# Reshaping an antibody against a GrdX family protein

The surface we are looking at belongs to a GrdX family protein from Bacillota. It is a patchwork of helices and loops, with acidic side chains among hydrophobic ones, and it includes the very end of the target's sequence. An antibody Fv covers it with both chains.

Here is the target: MIITNNDWVYQKFKDSCNVLFIKGSYRDVLVKVRDKIQEGHELLTHPLSSSLKPNETPYKSIIISENKGTLNFDSVYIIENSIMSYDKFNKNKLINLTDKIIEDFKLIDLTVLESALDI

And here is the starting antibody: VH: QVQLVQSGAEVKKPGASVKVSCKASGYTFTSRNLNWVRQATGQGLEWMGGMNPRSGLTGYAQKFQGRVTMTTNTAISTAYMELSSLRSEDTAVYYCVRGLRLPVKINSKNVQNPWGQGTLVTVSS VL: QSVLTQPPSASGTPGQRVTISCSGSSSKNEYSRVSWYQQLPGTAPKLLIYSYNKRPSGVPDRFSGSKSGTSASLAIGGLQSEDEADYYCAAPDMYFALRHVFGGGTRLTVL

Co-folded model of the target and the binder:
């Protein structure tokens, strides 16, 4: 299952994967992933996995398990620490986003996600 | 049917470079990552690096950083791995391997992970 | 710099069940995407298990995978002489999407 706020990821994978599109921020994606972990899903990719810092991009795609199981304690630890780290770095985030910069961030997120789907 | 066909065996001297090719067929070349894996005689598998052919993004194992370059020619569906400053310990069979794409929405047992036939590179004085 | 550790050898007799372990040093969740490969002598490796417990088409049901919080395991039930091969675990890195690592391999002998 892919949880994403990146419409390029949604459009590319909606017919071949379970994609949950979040109309919202990077943080909204993290919170949704946290909720899914509490339901028994586990993280398959790191919530801060990128060549960019969390406060430098508004877009994130995260892969979690399809099946529910017992609460995965490592996933809880990772997602809670990721939210705390995101909030620490995002305290003073400035916005100077052009359409070109937005597209570049969407492309980077899409590329990272595509590479993580190949194992 | 998906196939990865590699270039033939090579014999090189220490300090030279080698460029192994991998021609893909039976799928959209830019739709999957390609990986390069080597195996010295009697040794285990060693991941060297991978590439996303659509974006050109590469990732190399730290051991090979600075000596390896992975490129593609998408017009002929061919990937290349070039290893420079060859040493005798680089003597190995080199494989290209297509990344396994998981169908997250469809649980398909028809998952394919093709390997090339391997290319023996011998480095000797 | 993930490392996957396997026992260097394993053995069993025909009809037995053998398990091969694979343990990492970086993240417990990396075992969720562990793959297992069989390499028969003189051949390229063949995928046996993906996503720690799933079998591609053509792999017999006697091959199974599992994970725990500290490792992944390949199990071979109903051991046959043709199962004598080298077995490798592999996993992608959770942080660096293109990176992969192989275990050192396990040589299985059928006695």
């Amino acid at each position: 299952m892919i949880i994403t706020n990146n419409d390029w990821v949604y459009q590319k994978f909606k017919d071949s994967c379970n994609v949950l599109f979040i109309k919202g921020s990077y943080r909204d994606v993290l919170v949704k992933v946290r909720d899914k972990i509490q339901e028994g899903h586990e993280l398959l990719t790191h919530p801060l996995s990128s060549s960019l810092k969390p406060n430098e991009t508004p877009y994130k795609s995260i892969i979690i398990s399809e099946n529910k199981g017992t609460l995965n304690f490592d996933s809880v630890y990772i997602i809670e620490n990721s939210i705390m780290s995101y909030d620490k770095f995002n305290k003073n985030k400035l916005i100077n986003l052009t359409d070109k910069i937005i597209e570049d961030f969407k492309l980077i997120d899409l590329t990272v996600l595509e590479s993580a789907l190949d194992i | 049917q998906v196939q990865l066909v590699q270039s033939g065996a090579e014999v090189k001297k220490p300090g030279a470079s080698v460029k192994v090719s991998c021609k893909a067929s039976g799928y959209t070349f830019t739709s999957r990552n390609l990986n390069w894996v080597r195996q010295a005689t009697g040794q285990g598998l060693e991941w060297m690096g991978g590439m996303n052919p659509r974006s050109g993004l590469t990732g190399y194992a730290q051991k090979f950083q600075g000596r390896v370059t992975m490129t593609t020619n998408t017009a002929i569906s061919t990937a290349y791995m070039e290893l420079s400053s060859l040493r005798s310990e680089d003597t190995a069979v080199y494989y290209c391997v297509r990344g396994l794409r998981l169908p997250v929405k469809i649980n398909s047992k028809n998952v394919q992970n093709p390997w090339g036939q391997g290319t023996l590179v011998t480095v000797s004085s | 710099q993930s490392v996957l550790t396997q026992p260097p050898s394993a053995s069993g007799t025909p009809g037995q069940r053998v398990t091969i372990s694979c343990s990492g040093s970086s993240s417990k969740n990396e075992y969720s995407r562990v793959s297992w490969y069989q390499q028969l002598p003189g051949t390229a490796p063949k995928l046996l298990i993906y996503s720690y417990n799933k079998r591609p088409s053509g792999v017999p049901d006697r091959f199974s995978g599992s994970k725990s919080g500290t490792s992944a395991s390949l199990a071979i039930g109903g051991l046959q002489s043709e199962d004598e091969a080298d077995y490798y675990c592999a996993a992608p890195d959770m942080y660096f999407a293109l990176r992969h690592v192989f275990g050192g391999g396990t040589r299985l002998t059928v006695l």

Numbering runs sequentially along each chain rather than following an antibody scheme. Every structure and every effect on binding comes from computational prediction, not measurement.

At the start, the heavy chain grips the target's tail, from Thr111 to Ile119, and reaches over to Lys14 through Asn18. The light chain covers the target's Glu42 through His46 and shares the tail. We compare each candidate with the template, the best design so far.

## Heavy-chain Pro103 to Phe

If we change heavy-chain Pro103 to Phe, the predicted verdict for binding is improvement. In CDR-H3, the proline only grazes the target's Ser16, while phenylalanine settles against Leu44 and Ile63. Neighboring heavy-chain Leu102 also gains a backbone hydrogen bond with the target's Leu117. Covering hydrophobic surface and freeing the loop from proline may both help. This candidate becomes the template.

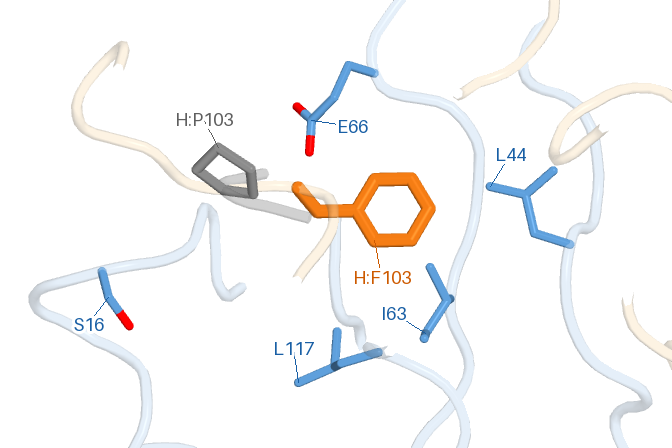
Heavy-chain Pro103 to Phe near the target's Ser16, Leu44 and Ile63, with the old side chain gray, the new one orange and target residues blue. Here and below, any dashes link polar atoms that lie close in one sampled model; some don't hold up in repeat predictions, and the text doesn't count them.

## Heavy-chain Leu57 to Ser

Changing heavy-chain Leu57 to Ser severely compromises predicted affinity. The leucine, in CDR-H2, rests on the target's Thr111; with serine, the antibody cannot be placed reliably. Perhaps a small polar side chain leaves that helix too exposed. We keep the template.

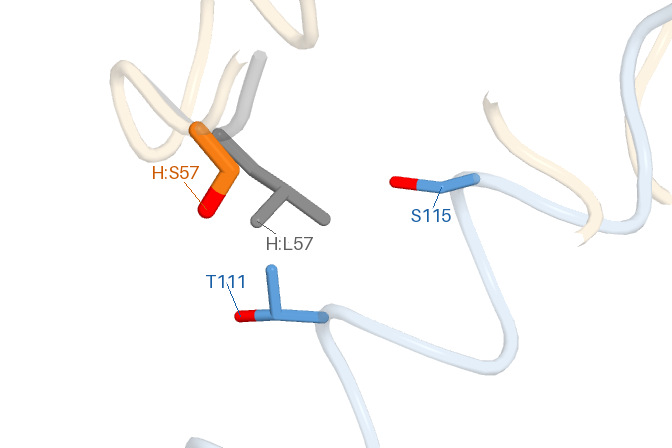
Heavy-chain Leu57 to Ser, overlaid on the earlier pose, beside the target's Thr111 and Ser115.

## Light-chain Tyr95 to Arg and Leu98 to Ile

With light-chain Tyr95 to Arg and Leu98 to Ile in place, the target is predicted to be engaged far worse. Both sit in CDR-L3. Tyrosine lies against the target's His46, Ser49 and Ser50 and hydrogen-bonds to the Ser49 backbone; arginine finds no lasting contact. Isoleucine still meets the target's Ser115, so suspicion falls on arginine, though neither change is isolated. We drop both.

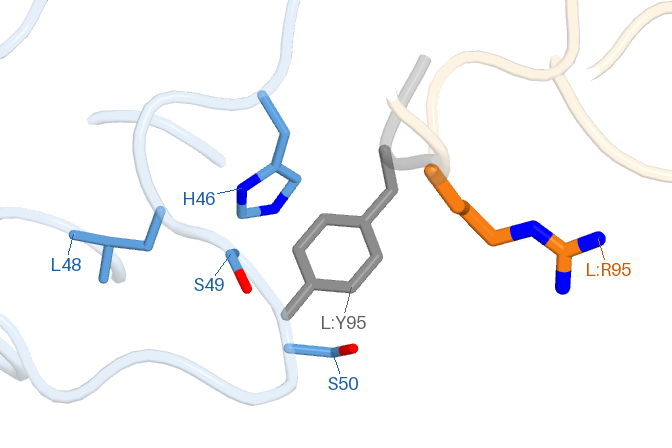
Light-chain Tyr95 to Arg beside the target's His46, Leu48, Ser49 and Ser50.

## Heavy-chain Arg54 to Ser and Gly99 to Ile

Following heavy-chain Arg54 to Ser and Gly99 to Ile, predicted binding is sharply reduced. No dependable pose emerges. Serine cannot replace arginine's salt bridge from CDR-H2 to the target's Glu114, although it removes a positive charge near Lys12. Isoleucine adds bulk in CDR-H3, where glycine just brushes the target's Asp118 and Ile119. Either could be responsible, and the template stands.

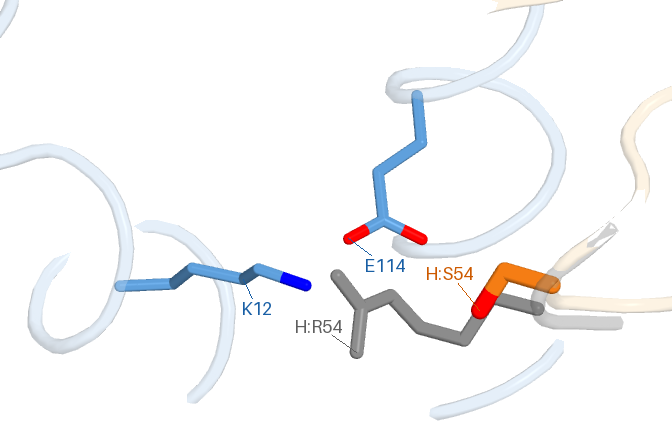
Heavy-chain Arg54 to Ser with the target's Lys12 and Glu114.

## Heavy-chain Gly99 to Asn and light-chain Met94 to Phe

For binding, heavy-chain Gly99 to Asn with light-chain Met94 to Phe is predicted to be very harmful. Asparagine hardly reaches the target's Asp118. In CDR-L3, phenylalanine keeps methionine's packing on the target's Leu43 through His46 and Ile78, but loses the backbone hydrogen bond with His46. Heavy-chain hydrogen bonds along the target's tail also rearrange, suggesting that the added bulk disturbs the fit. Neither change stays.

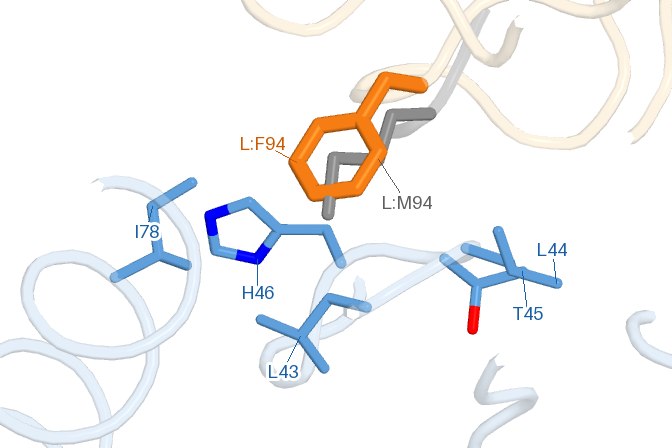
Light-chain Met94 to Phe among the target's Leu43, Leu44, Thr45, His46 and Ile78.

## Light-chain Asn29 to Ile and Tyr95 to Phe

Light-chain Asn29 to Ile with Tyr95 to Phe is classed as affinity-reducing in the model. In CDR-L1, asparagine hydrogen-bonds to the target's Ser75 and Leu43 backbone, which isoleucine's side chain cannot do. Phenylalanine still lies against the target's His46 and Ser49 but gives up the hydrogen bond. We cannot separate these losses, and we leave both changes behind.

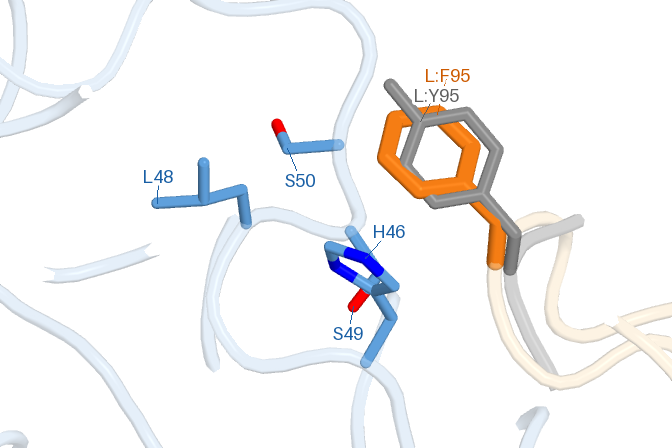
Light-chain Tyr95 to Phe beside the target's His46, Leu48, Ser49 and Ser50.

## Heavy-chain Arg32 to Lys and light-chain Met94 to Asp

If we introduce heavy-chain Arg32 to Lys and light-chain Met94 to Asp, we expect severe impairment of binding. The pose becomes uncertain. The CDR-H1 arginine only skims the target's Asp118, and lysine preserves its charge. Aspartate seems the likelier problem, putting a charge where methionine nestles among the target's Leu43, Leu44 and Ile78. The template remains.

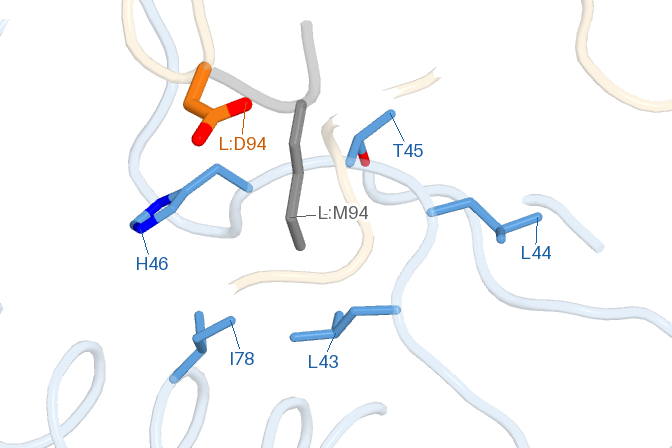
Light-chain Met94 to Asp with the target's Leu43 through His46 and Ile78.

## Light-chain Tyr95 to Thr

Changing light-chain Tyr95 to Thr compromises predicted affinity. Threonine scarcely reaches the target's His46 and Ser50, losing tyrosine's packing and hydrogen bond. Since it retains a hydroxyl, we can infer that a hydroxyl without reach is not enough. Tyrosine stays.

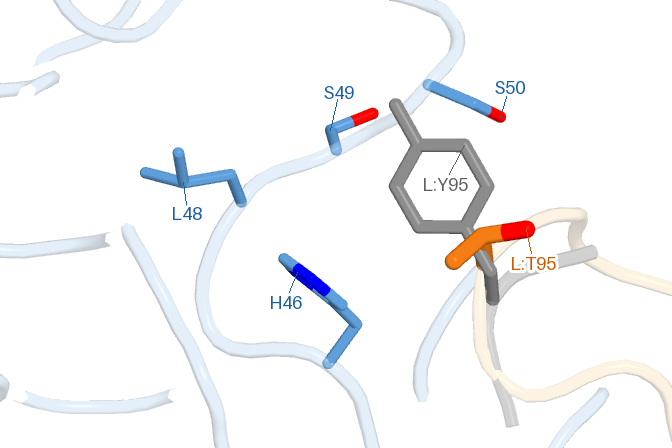
Light-chain Tyr95 to Thr beside the target's His46, Leu48, Ser49 and Ser50.

## Heavy-chain Gly99 to Pro

With heavy-chain Gly99 to Pro, the target is predicted to be engaged about as well as before. Proline presses against the target's Asp118 and Ile119, so there is room for more than glycine. Meanwhile, heavy-chain Phe103 loses the target's Leu44, and light-chain Tyr95 loses its hydrogen bond. Gains and losses may cancel, and we keep glycine.

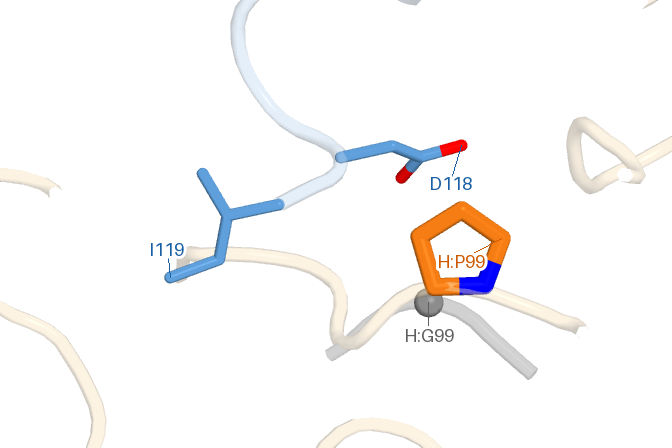
Heavy-chain Gly99 to Pro next to the target's Asp118 and Ile119.

## Heavy-chain Arg32 to Ile

Following heavy-chain Arg32 to Ile, predicted binding is reduced. Both residues only graze the target's Asp118, so local contacts explain little. Heavy-chain Phe103 leaves the target's Leu44 and Ile63, hinting at an indirect effect, and the positive charge near the acidic tail is gone. We keep arginine.

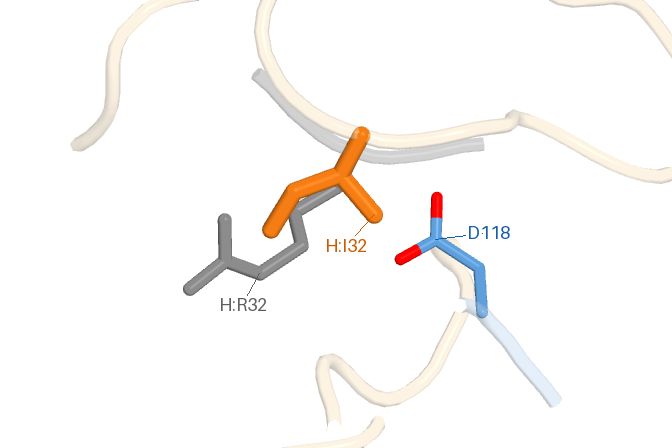
Heavy-chain Arg32 to Ile near the target's Asp118.

## Heavy-chain Ser55 to Thr and Leu100 to Glu

For binding, heavy-chain Ser55 to Thr with Leu100 to Glu is predicted to be very harmful. No trustworthy pose remains. The CDR-H2 serine sits against the target's Thr111, where branching might crowd it. The CDR-H3 leucine packs and pairs backbones with the target's Ile119; glutamate would bring negative charge beside Asp118. Both explanations are plausible, and neither change is kept.

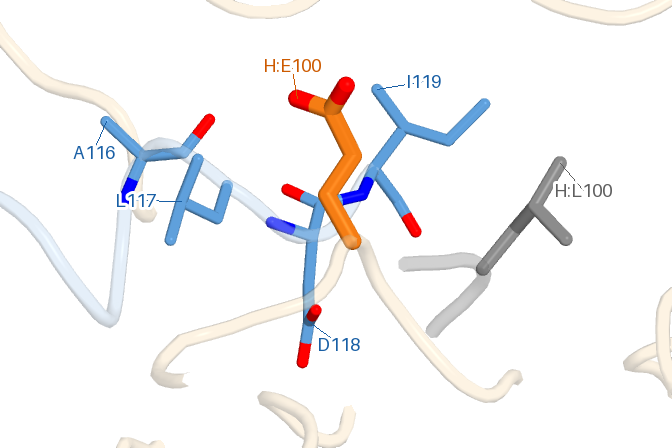
Heavy-chain Leu100 to Glu, overlaid on the earlier pose, beside the target's Ala116 through Ile119.

## Heavy-chain Phe103 to Tyr and light-chain Phe96 to Asn

The model puts heavy-chain Phe103 to Tyr with light-chain Phe96 to Asn in the affinity-reducing class. Tyrosine trades the target's Leu44 and Ile63 for Phe13 and Ser16, perhaps because its hydroxyl suits the old site poorly. In CDR-L3, asparagine loses phenylalanine's contact with the target's Ser50. Either could matter, so the template stands.

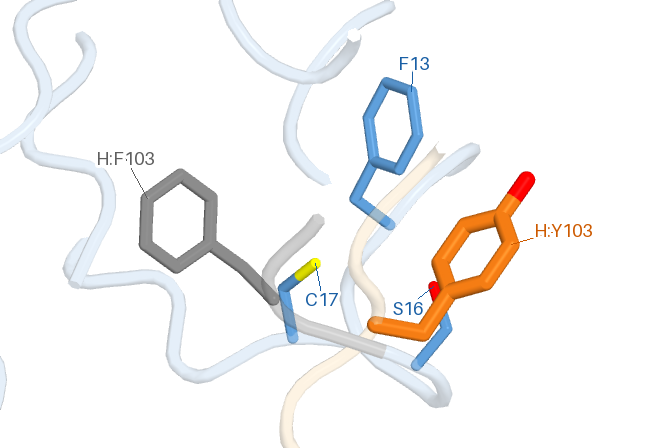
Heavy-chain Phe103 to Tyr near the target's Phe13, Ser16 and Cys17, with the old antibody overlaid on the new pose.

## Heavy-chain Phe103 to Lys

If we change heavy-chain Phe103 to Lys, the predicted verdict is essentially no change in binding. Lysine leaves the target's Leu44 and Ile63 for Ser16, and neighboring heavy-chain residues gain contacts with the target's Asp15, Ser16 and Asn18, while CDR-H2 loses some. Apparently this loop has another workable arrangement. We retain phenylalanine.

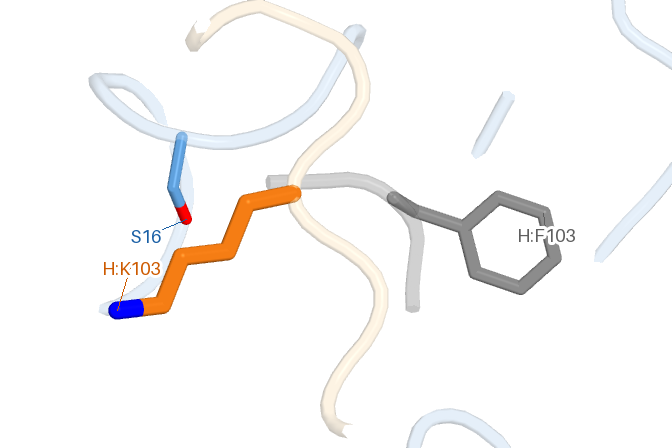
Heavy-chain Phe103 to Lys beside the target's Ser16, with the old antibody overlaid on the new pose.

## Light-chain Lys28 to Arg

Changing light-chain Lys28 to Arg leaves predicted affinity about the same. Lysine, in CDR-L1, leans on the target's Asp74, whereas arginine holds no consistent contact. That suggests the lysine contact contributes little. The template is unchanged.

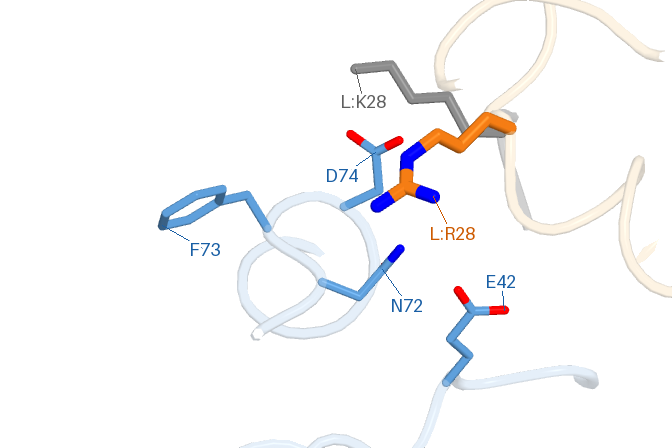
Light-chain Lys28 to Arg near the target's Glu42, Asn72, Phe73 and Asp74.

## Light-chain Lys28 to Asn and Tyr95 to Met

With light-chain Lys28 to Asn and Tyr95 to Met, the target is predicted to be engaged better. The new asparagine hydrogen-bonds through its backbone to the target's Asp74, and light-chain Asn29 gains a hydrogen bond to the target's Asn72. Methionine, long and uncharged, keeps the packing on the target's His46 and Ser49 without tyrosine's hydrogen bond. We cannot divide the credit, and both changes enter the template.

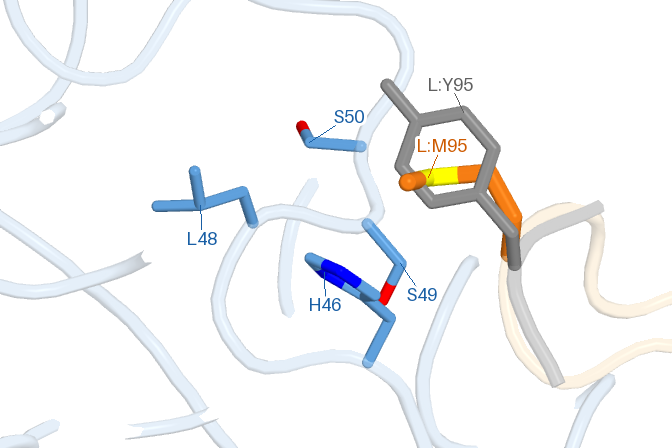
Light-chain Tyr95 to Met beside the target's His46, Leu48, Ser49 and Ser50.

## Heavy-chain Leu100 to Ile

Following heavy-chain Leu100 to Ile, predicted binding is reduced. The backbone hydrogen bond with the target's Ile119 survives, but the packing against it disappears. Isoleucine branches closer to the backbone, so shape seems to matter as well as hydrophobicity. Leucine stays.

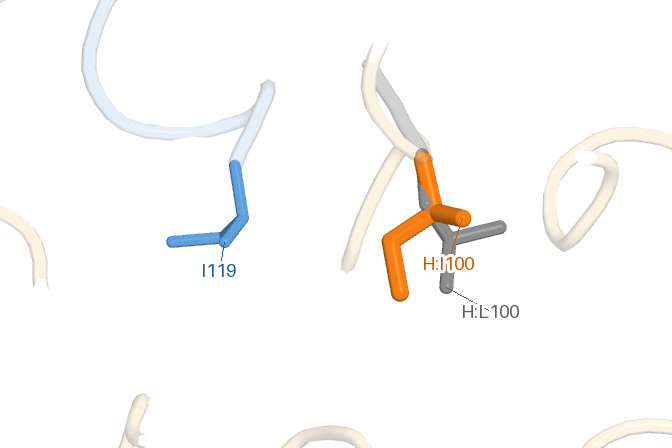
Heavy-chain Leu100 to Ile beside the target's Ile119.

## What the target wants

Our best design carries heavy-chain Pro103 to Phe, light-chain Lys28 to Asn and light-chain Tyr95 to Met. Its predicted binding is far better than at the start, with moderate confidence in the interface.

Here is its sequence: VH: QVQLVQSGAEVKKPGASVKVSCKASGYTFTSRNLNWVRQATGQGLEWMGGMNPRSGLTGYAQKFQGRVTMTTNTAISTAYMELSSLRSEDTAVYYCVRGLRLFVKINSKNVQNPWGQGTLVTVSS VL: QSVLTQPPSASGTPGQRVTISCSGSSSNNEYSRVSWYQQLPGTAPKLLIYSYNKRPSGVPDRFSGSKSGTSASLAIGGLQSEDEADYYCAAPDMMFALRHVFGGGTRLTVL

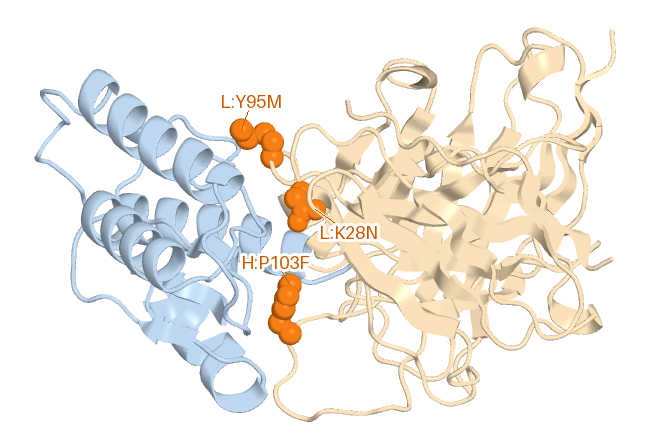
The final complex, with the target pale blue, the antibody pale orange and side chains that differ from the start as orange spheres.

Along the target's tail, the predictions favor heavy-chain leucines at 57 and 100, against Thr111 and Ile119. Heavy-chain Arg54 and Arg101 supply positive partners for the target's Glu114 and Asp118, though neither is tested alone. Heavy-chain Arg32 is preferred over isoleucine, and position 103 does well with phenylalanine or, in another arrangement, lysine.

On the light chain, they favor long, uncharged side chains at 94 and 95 against the target's Leu43 through Ser49, and hydrogen-bonding asparagines at 28 and 29 facing its Asn72 through Ser75. Much of that evidence comes from paired changes.

They argue against shortening heavy-chain 57 or light-chain 95 to a small polar residue, and against early branching at heavy-chain 100. More tentatively, they discourage charge at heavy-chain 100 or light-chain 94 and 95, and anything bulkier than proline at heavy-chain 99.